Notes on an antibody against YjbJ: a site of alternating charges

The target was the UPF0337 protein YjbJ from Enterobacteriaceae, and the binder was an antibody Fv, a heavy and a light variable domain. The chemical problem was one of mixed charge. Much of the site was helical, with lysines and arginines (K18, K23, R46, K56) set among acids (E19, D26, D27, E45, E57, D60), so a charged side chain that suited one target residue could sit badly with its neighbor. Two tyrosines, Y47 and Y49, offered flat rings among the charges, and the loop around G22, K23 and T25 offered exposed backbone.

The binder's residues carry the prefix H: or L: for heavy or light chain, and residues without a prefix belong to the target. Numbering runs sequentially along each chain, not by an antibody scheme. Structures and binding changes alike were computed, and no measurement has confirmed them. Each design was compared with the reference, meaning the best design so far.

Target sequence: MNRDEAGGNWKQFKGKVKEQWGKLTDDDMTVIEGKRDQLVGKIQERYGYEKDQADKEVTDWESRNDYRW

Starting binder, the first reference: VH: EVQLVESGGALVQPGRSLRLSCAASGFTSSNSESHWVRQAPGKGLEWVSGIYGTGGFTGYADSVKGRFTISRDNAKNSLYLQVNSLRAEDTALYYCVKDYYYYDSDTDTTFHSSYWGQGTLVTVSS VL: DIVMTQFPLSLPVTPGEPASISCRSSQSLGHSNGNALVDWYLQKPGQSPQLLIYLVSNRASGVPDRFSGSGSGTDFTLKISRVEAEDVGVYYCMQSHGRHTFGQGTRLEIK

Had the binder taken on S to T at position L:96, the predicted result would have been no change in binding. This residue sat in CDR-L3, where the serine's backbone hydrogen-bonded to K23. The threonine made only slight contact with K23 and R46. Serine and threonine are both small and carry a hydroxyl, which may be why so little changed. The reference stayed as it was.

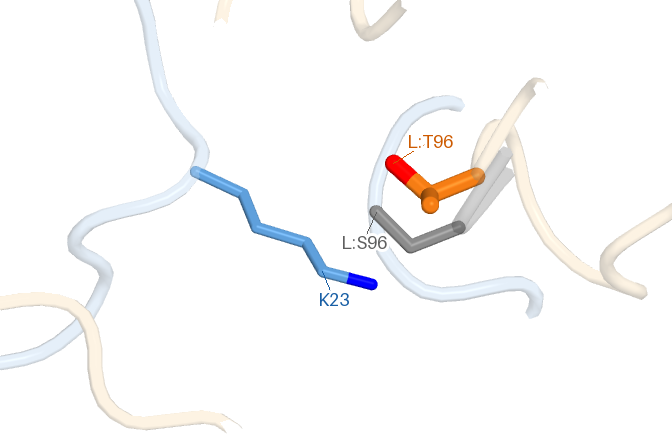
Close-up of S to T at L:96, with the old side chain in gray, the new one in orange and target residue K23 in blue. In every panel, a dashed line is a polar contact in that particular model; the text counts only contacts that most of the models share.

The next design carried two changes, F to Y at position H:57 and G to I at position L:30, and its predicted affinity was matched to the reference. In CDR-H2, F57 had packed on Y49 and Q53; the tyrosine kept Q53, gave up Y49 and hydrogen-bonded to D52. In CDR-L1, neither G30 nor I30 held a steady contact with the target. Elsewhere H:Y101 gained packing on K23, while H:Y103 lost E19, H:D108 lost its salt bridge with K14 and L:L37 lost K23. These gains and losses may have roughly cancelled. The reference was kept.

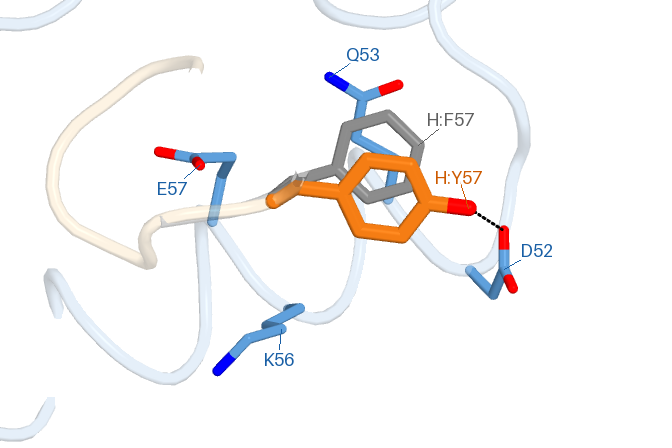
Close-up of F to Y at H:57, the old binder laid onto the new pose, with target residues D52, Q53, K56 and E57.

Given H to N at position L:97, the model expected binding that was improved. In CDR-L3, the histidine had made only marginal contact with R46, whereas the asparagine hydrogen-bonded to it. Asparagine is small, polar and uncharged, which plausibly suited an arginine with an acid, E45, beside it. H:E33 and H:Y101 also gained packing on K23, although H:D108 lost its salt bridge with K14. This design became the new reference, carrying L:N97.

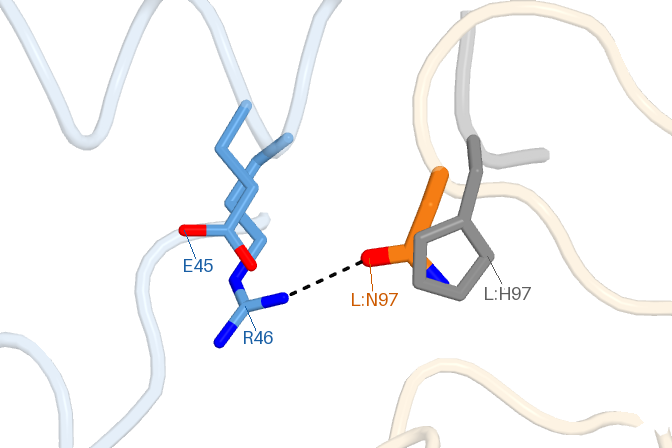
Close-up of H to N at L:97, with target residues E45 and R46.

Next came G to F at position H:55, a variant predicted to gain affinity. G55, in CDR-H2, has no side chain and had done little more than graze E57. The phenylalanine packed on K56, E57 and D60, and its backbone hydrogen-bonded to E57. The likely reason is size: a large ring could cover the carbon-rich stems of these charged side chains, where glycine had left the surface bare. The change was carried forward, so the reference now held H:F55 and L:N97.

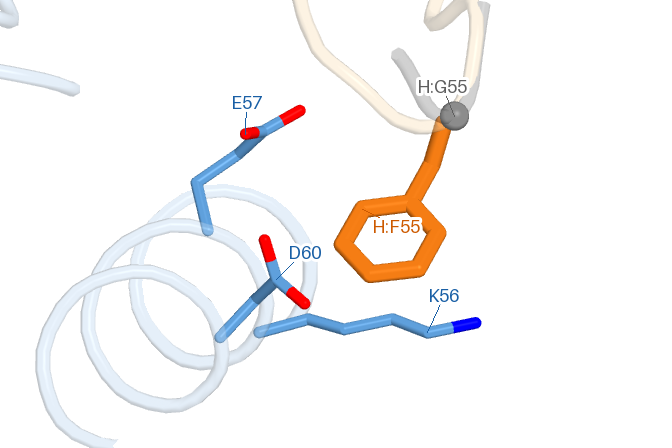
Close-up of G to F at H:55, with target residues K56, E57 and D60.

A note on G to R at position L:30: the change was predicted to weaken affinity for the target. The glycine, in CDR-L1, had only brushed D27. The arginine might have been hoped to pair with that acid, but it lay close to K42, and two positive charges repel, which is the probable cost. The reference was unchanged.

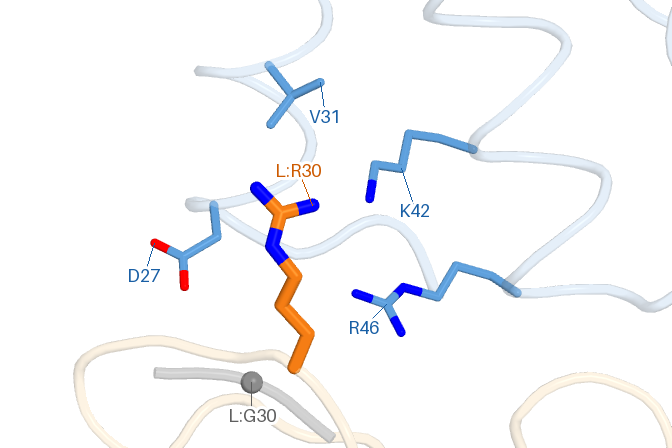
Close-up of G to R at L:30, with target residues D27, V31, K42 and R46.

Had the binder taken on F to W at position H:55 together with S to I at position L:32, the predicted result would have been a loss of binding. The tryptophan still packed on K56 and D60 and hydrogen-bonded to D60, but it gave up both the packing on E57 and the backbone hydrogen bond there. In CDR-L1, S32 had hydrogen-bonded to D27, and the isoleucine, which has no polar group in its side chain, merely touched that residue. Either change may have contributed, and this design could not separate them. The reference stood.

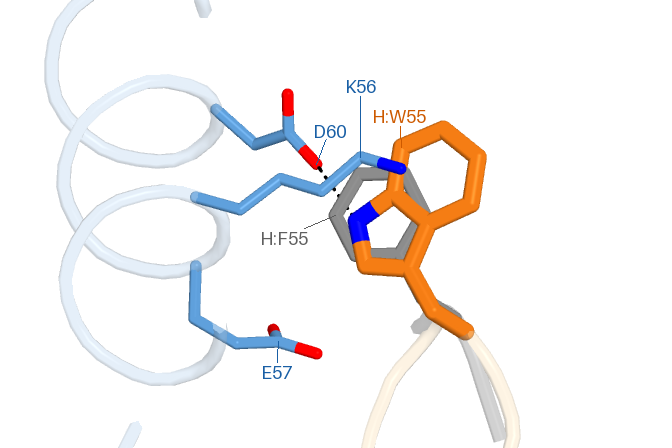
Close-up of F to W at H:55, with target residues K56, E57 and D60.

The following design combined D to Q at position H:108 with G to T at position L:98, and its predicted affinity was greatly decreased relative to the reference. In CDR-H3, D108 had formed a salt bridge with K18, and the glutamine held nothing steadily. In CDR-L3, G98 had paired backbone to backbone with R46, and the threonine lost that pairing. Packing by H:Y103 on E19, L:N35 on T25 and L:L37 on R46 went too. A side chain at L:98 may have crowded a strand that needed to lie close, but with two changes made, that remained a suspicion. The reference was retained.

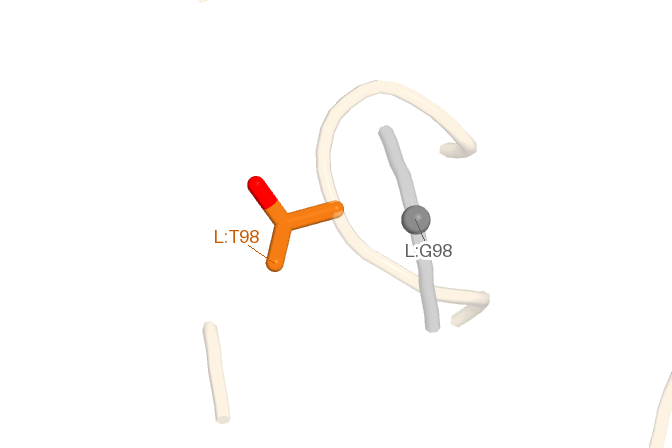
Close-up of G to T at L:98, the old binder laid onto the new pose, with no target residue close enough to be drawn.

Given F to M at position H:55 and G to K at position L:98, the model expected binding that was much diminished. The methionine kept its packing and backbone hydrogen bond on E57 but lost K56 and D60, perhaps because it lacks the breadth of a ring. The lysine at L:98 lost the backbone pairing with R46. The whole pose shifted: H:E33 gained packing on Y47 and H:T54 a hydrogen bond to D60, while H:Y103 and H:D108 both lost K18. The blame could not be divided between the two changes, and the reference remained.

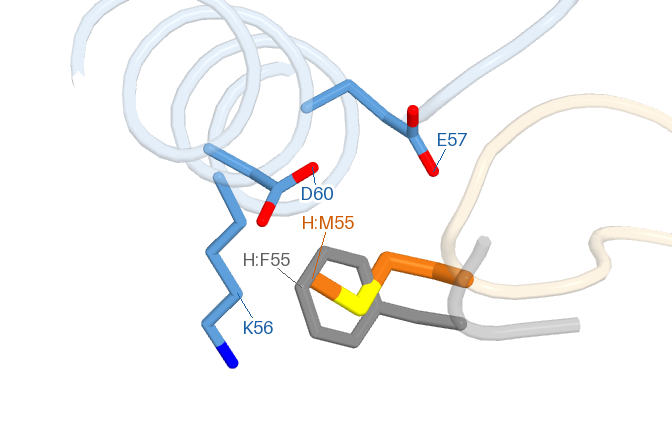
Close-up of F to M at H:55, with target residues K56, E57 and D60.

The N to E variant at position L:97 was predicted to lose a great deal of affinity. An acid facing R46 looks sensible on paper, yet the glutamate made no steady contact, and the asparagine's hydrogen bond to R46 was gone. The neighboring L:G98 lost its backbone pairing with R46 as well, and a new backbone hydrogen bond from L:N35 to R46 did not make up for it. Repulsion from the nearby acid E45 is a possible reason. The reference did not move.

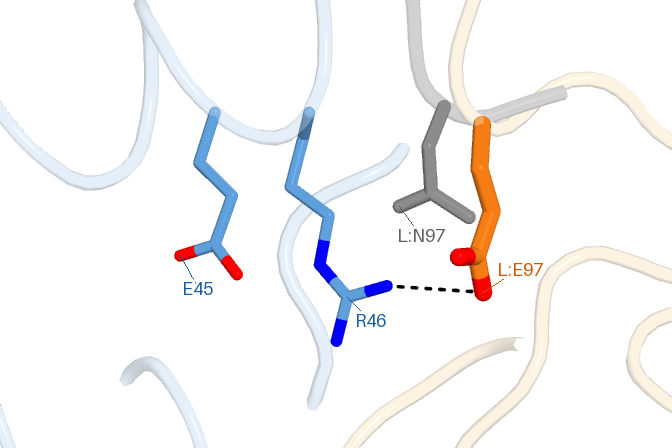
Close-up of N to E at L:97, with target residues E45 and R46.

A note on S to K at position L:32 with G to H at position L:98: the pair was predicted to weaken affinity severely. The lysine, though opposite in charge to D27, settled on nothing, and the serine's hydrogen bond was lost. The histidine only skimmed K23, E45 and R46 in place of the backbone pairing. L:N35 lost T25, L:S96 its backbone hydrogen bond to K23, and L:N97 its hydrogen bond to R46. So much of the light chain's contact went at once that no single cause could be named. The reference was left alone.

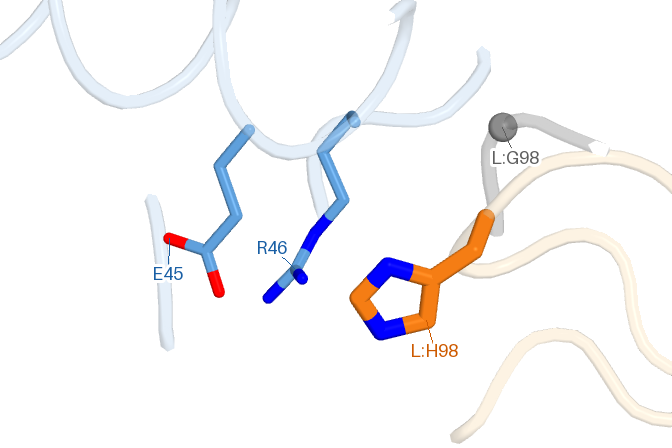
Close-up of G to H at L:98, the old binder laid onto the new pose, with target residues E45 and R46.

Had the binder taken on Y to L at position H:103 and G to Q at position L:98, the predicted result would have been a large loss of binding. In CDR-H3, Y103 had packed on G15, K18 and E19; the leucine kept G15 and E19, with a backbone hydrogen bond to E19, but lost K18. The glutamine at L:98 again lost the pairing with R46. H:E33 and H:Y52 gained contacts with Y47, while H:Y101 lost K23, H:D108 lost K18 and L:N97 lost R46. Leucine has no ring to lay along a lysine, but the change at L:98 may have mattered as much or more. The reference held.

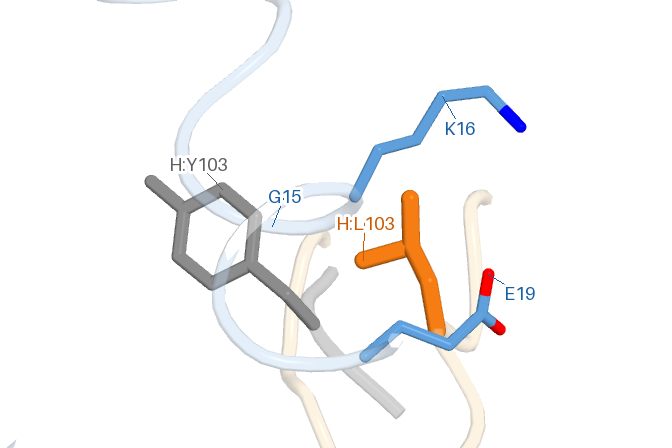
Close-up of Y to L at H:103, the old binder laid onto the new pose, with target residues G15, K16 and E19.

The next design, N to Q at position L:35, had a predicted affinity matched to the reference. In CDR-L1, the asparagine had packed on T25. The longer glutamine did so too, reached D26 and hydrogen-bonded to its backbone. The two side chains share the same amide group, which may explain the even result; the extra contact brought no predicted gain. The reference was kept.

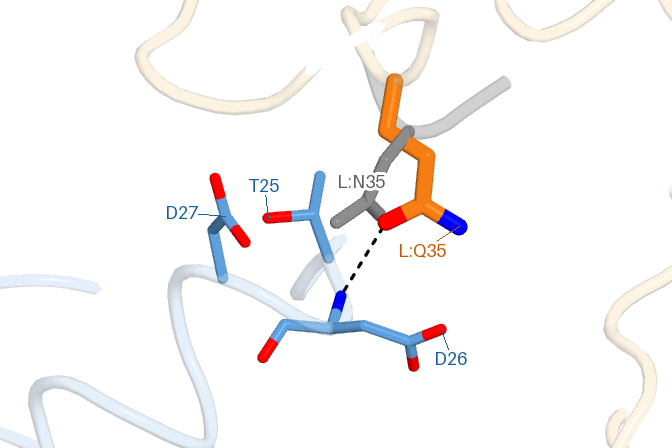
Close-up of N to Q at L:35, with target residues T25, D26 and D27.

Given S to H at position L:32, the model expected binding that was unaltered. The histidine barely met D27, and the serine's hydrogen bond disappeared. That bond, then, was probably worth little by itself. The reference was not replaced.

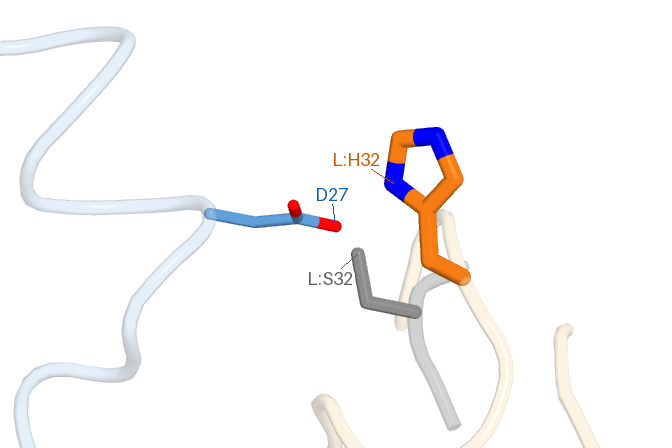
Close-up of S to H at L:32, with target residue D27.

The D to K variant at position H:108 was predicted to keep its affinity. This reversed the charge facing K18, removed the salt bridge and left the new lysine without a steady partner; L:N35 also lost its packing on T25. The contacts alone would have suggested a loss, so the salt bridge may have added little. The reference continued.

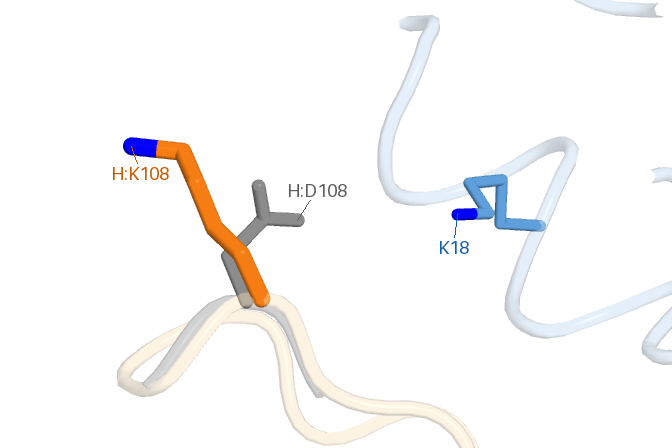
Close-up of D to K at H:108, with target residue K18.

A note on H to K at position H:112 with S to T at position L:32: the pair was predicted to improve affinity for the target. In CDR-H3, neither H112 nor K112 had a steady contact. In CDR-L1, the threonine kept the hydrogen bond to D27 and added one from its own backbone, while L:N35 gained packing on D27 and a hydrogen bond to its backbone. The visible gains all lay around L:32, but the two changes were never tested apart, so the credit stays shared. Both were carried forward, and this became the reference.

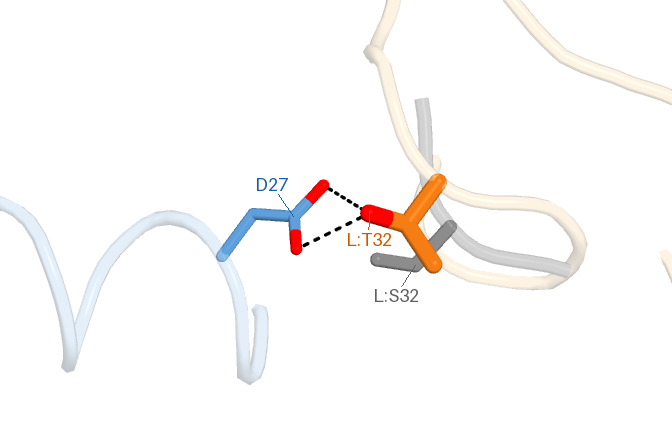
Close-up of S to T at L:32, with target residue D27.

Had the binder taken on Y to L at position H:52 and L to Q at position L:37, the predicted result would have been a loss of binding. In CDR-H2, the leucine still packed on Y49, as the tyrosine had, and H:G53 gained a backbone hydrogen bond to Y49. In CDR-L1, L37 had packed on K23 and R46; the glutamine kept K23, hydrogen-bonded to its backbone and lost R46. Trading a greasy side chain for a polar one may have cost packing, though the change at H:52 could also have played a part. The reference was unaffected.

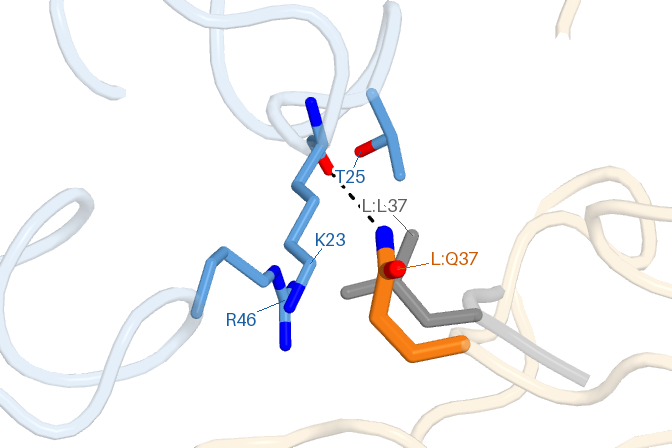
Close-up of L to Q at L:37, with target residues K23, T25 and R46.

The design with Y to F at position H:52 and D to G at position H:108 had a predicted affinity matched to the reference. The phenylalanine kept Y49 and added packing on Y47, while G108 hardly reached K18 and the salt bridge was gone. Keeping an aromatic ring beside the target's tyrosines probably helped hold the result level. The reference stayed in place.

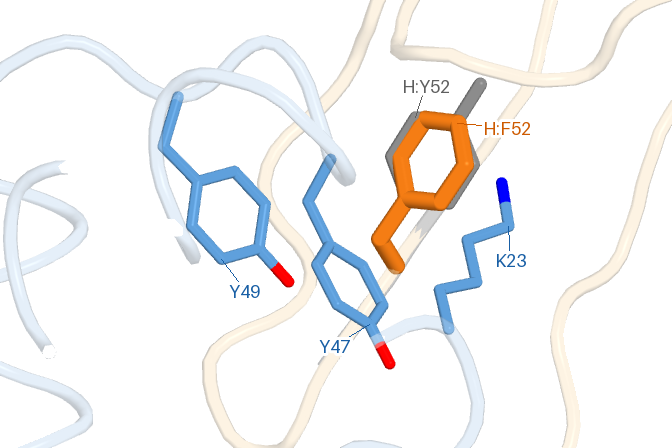
Close-up of Y to F at H:52, with target residues K23, Y47 and Y49.

The overall best was therefore the design carrying H:F55, H:K112, L:T32 and L:N97. It was predicted to bind far better than the starting binder, with moderate confidence in its modelled interface.

Final binder: VH: EVQLVESGGALVQPGRSLRLSCAASGFTSSNSESHWVRQAPGKGLEWVSGIYGTFGFTGYADSVKGRFTISRDNAKNSLYLQVNSLRAEDTALYYCVKDYYYYDSDTDTTFKSSYWGQGTLVTVSS VL: DIVMTQFPLSLPVTPGEPASISCRSSQSLGHTNGNALVDWYLQKPGQSPQLLIYLVSNRASGVPDRFSGSGSGTDFTLKISRVEAEDVGVYYCMQSNGRHTFGQGTRLEIK

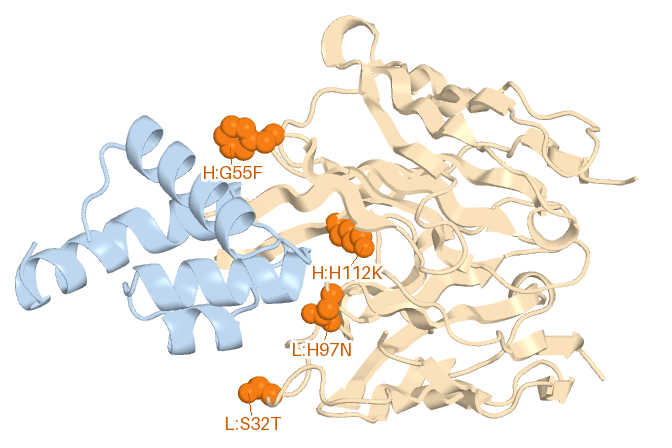
The whole final complex, with the target in pale blue, the binder in pale orange and the side chains that differ from the start as orange spheres.

What did this target want from a binder? At H:55 the predictions favored a broad aromatic ring over K56, E57 and D60. Phenylalanine beat glycine outright; tryptophan and methionine fared worse, but only in company with other changes. At L:97 they favored a small, neutral, polar side chain for R46, and asparagine did better than either histidine or glutamate. At L:98 they favored leaving glycine alone: every replacement lost the backbone pairing with R46 and came with a large predicted loss, though always beside a second change.

Around D27, threonine at L:32 with asparagine at L:35 looked best, but the gain was shared with lysine at H:112. An aromatic residue at H:52, tyrosine at H:103 and leucine at L:37 were reasonable to keep, on evidence that was likewise mixed. H:108 tolerated losing its acid, so its salt bridge with K18 was not a contact to build on. The thing to avoid was placing charge by simple attraction: arginine at L:30 ended up near K42, and glutamate at L:97 failed to hold R46. On a surface this mixed, the predictions favored snug packing and neutral hydrogen bonds over added charge.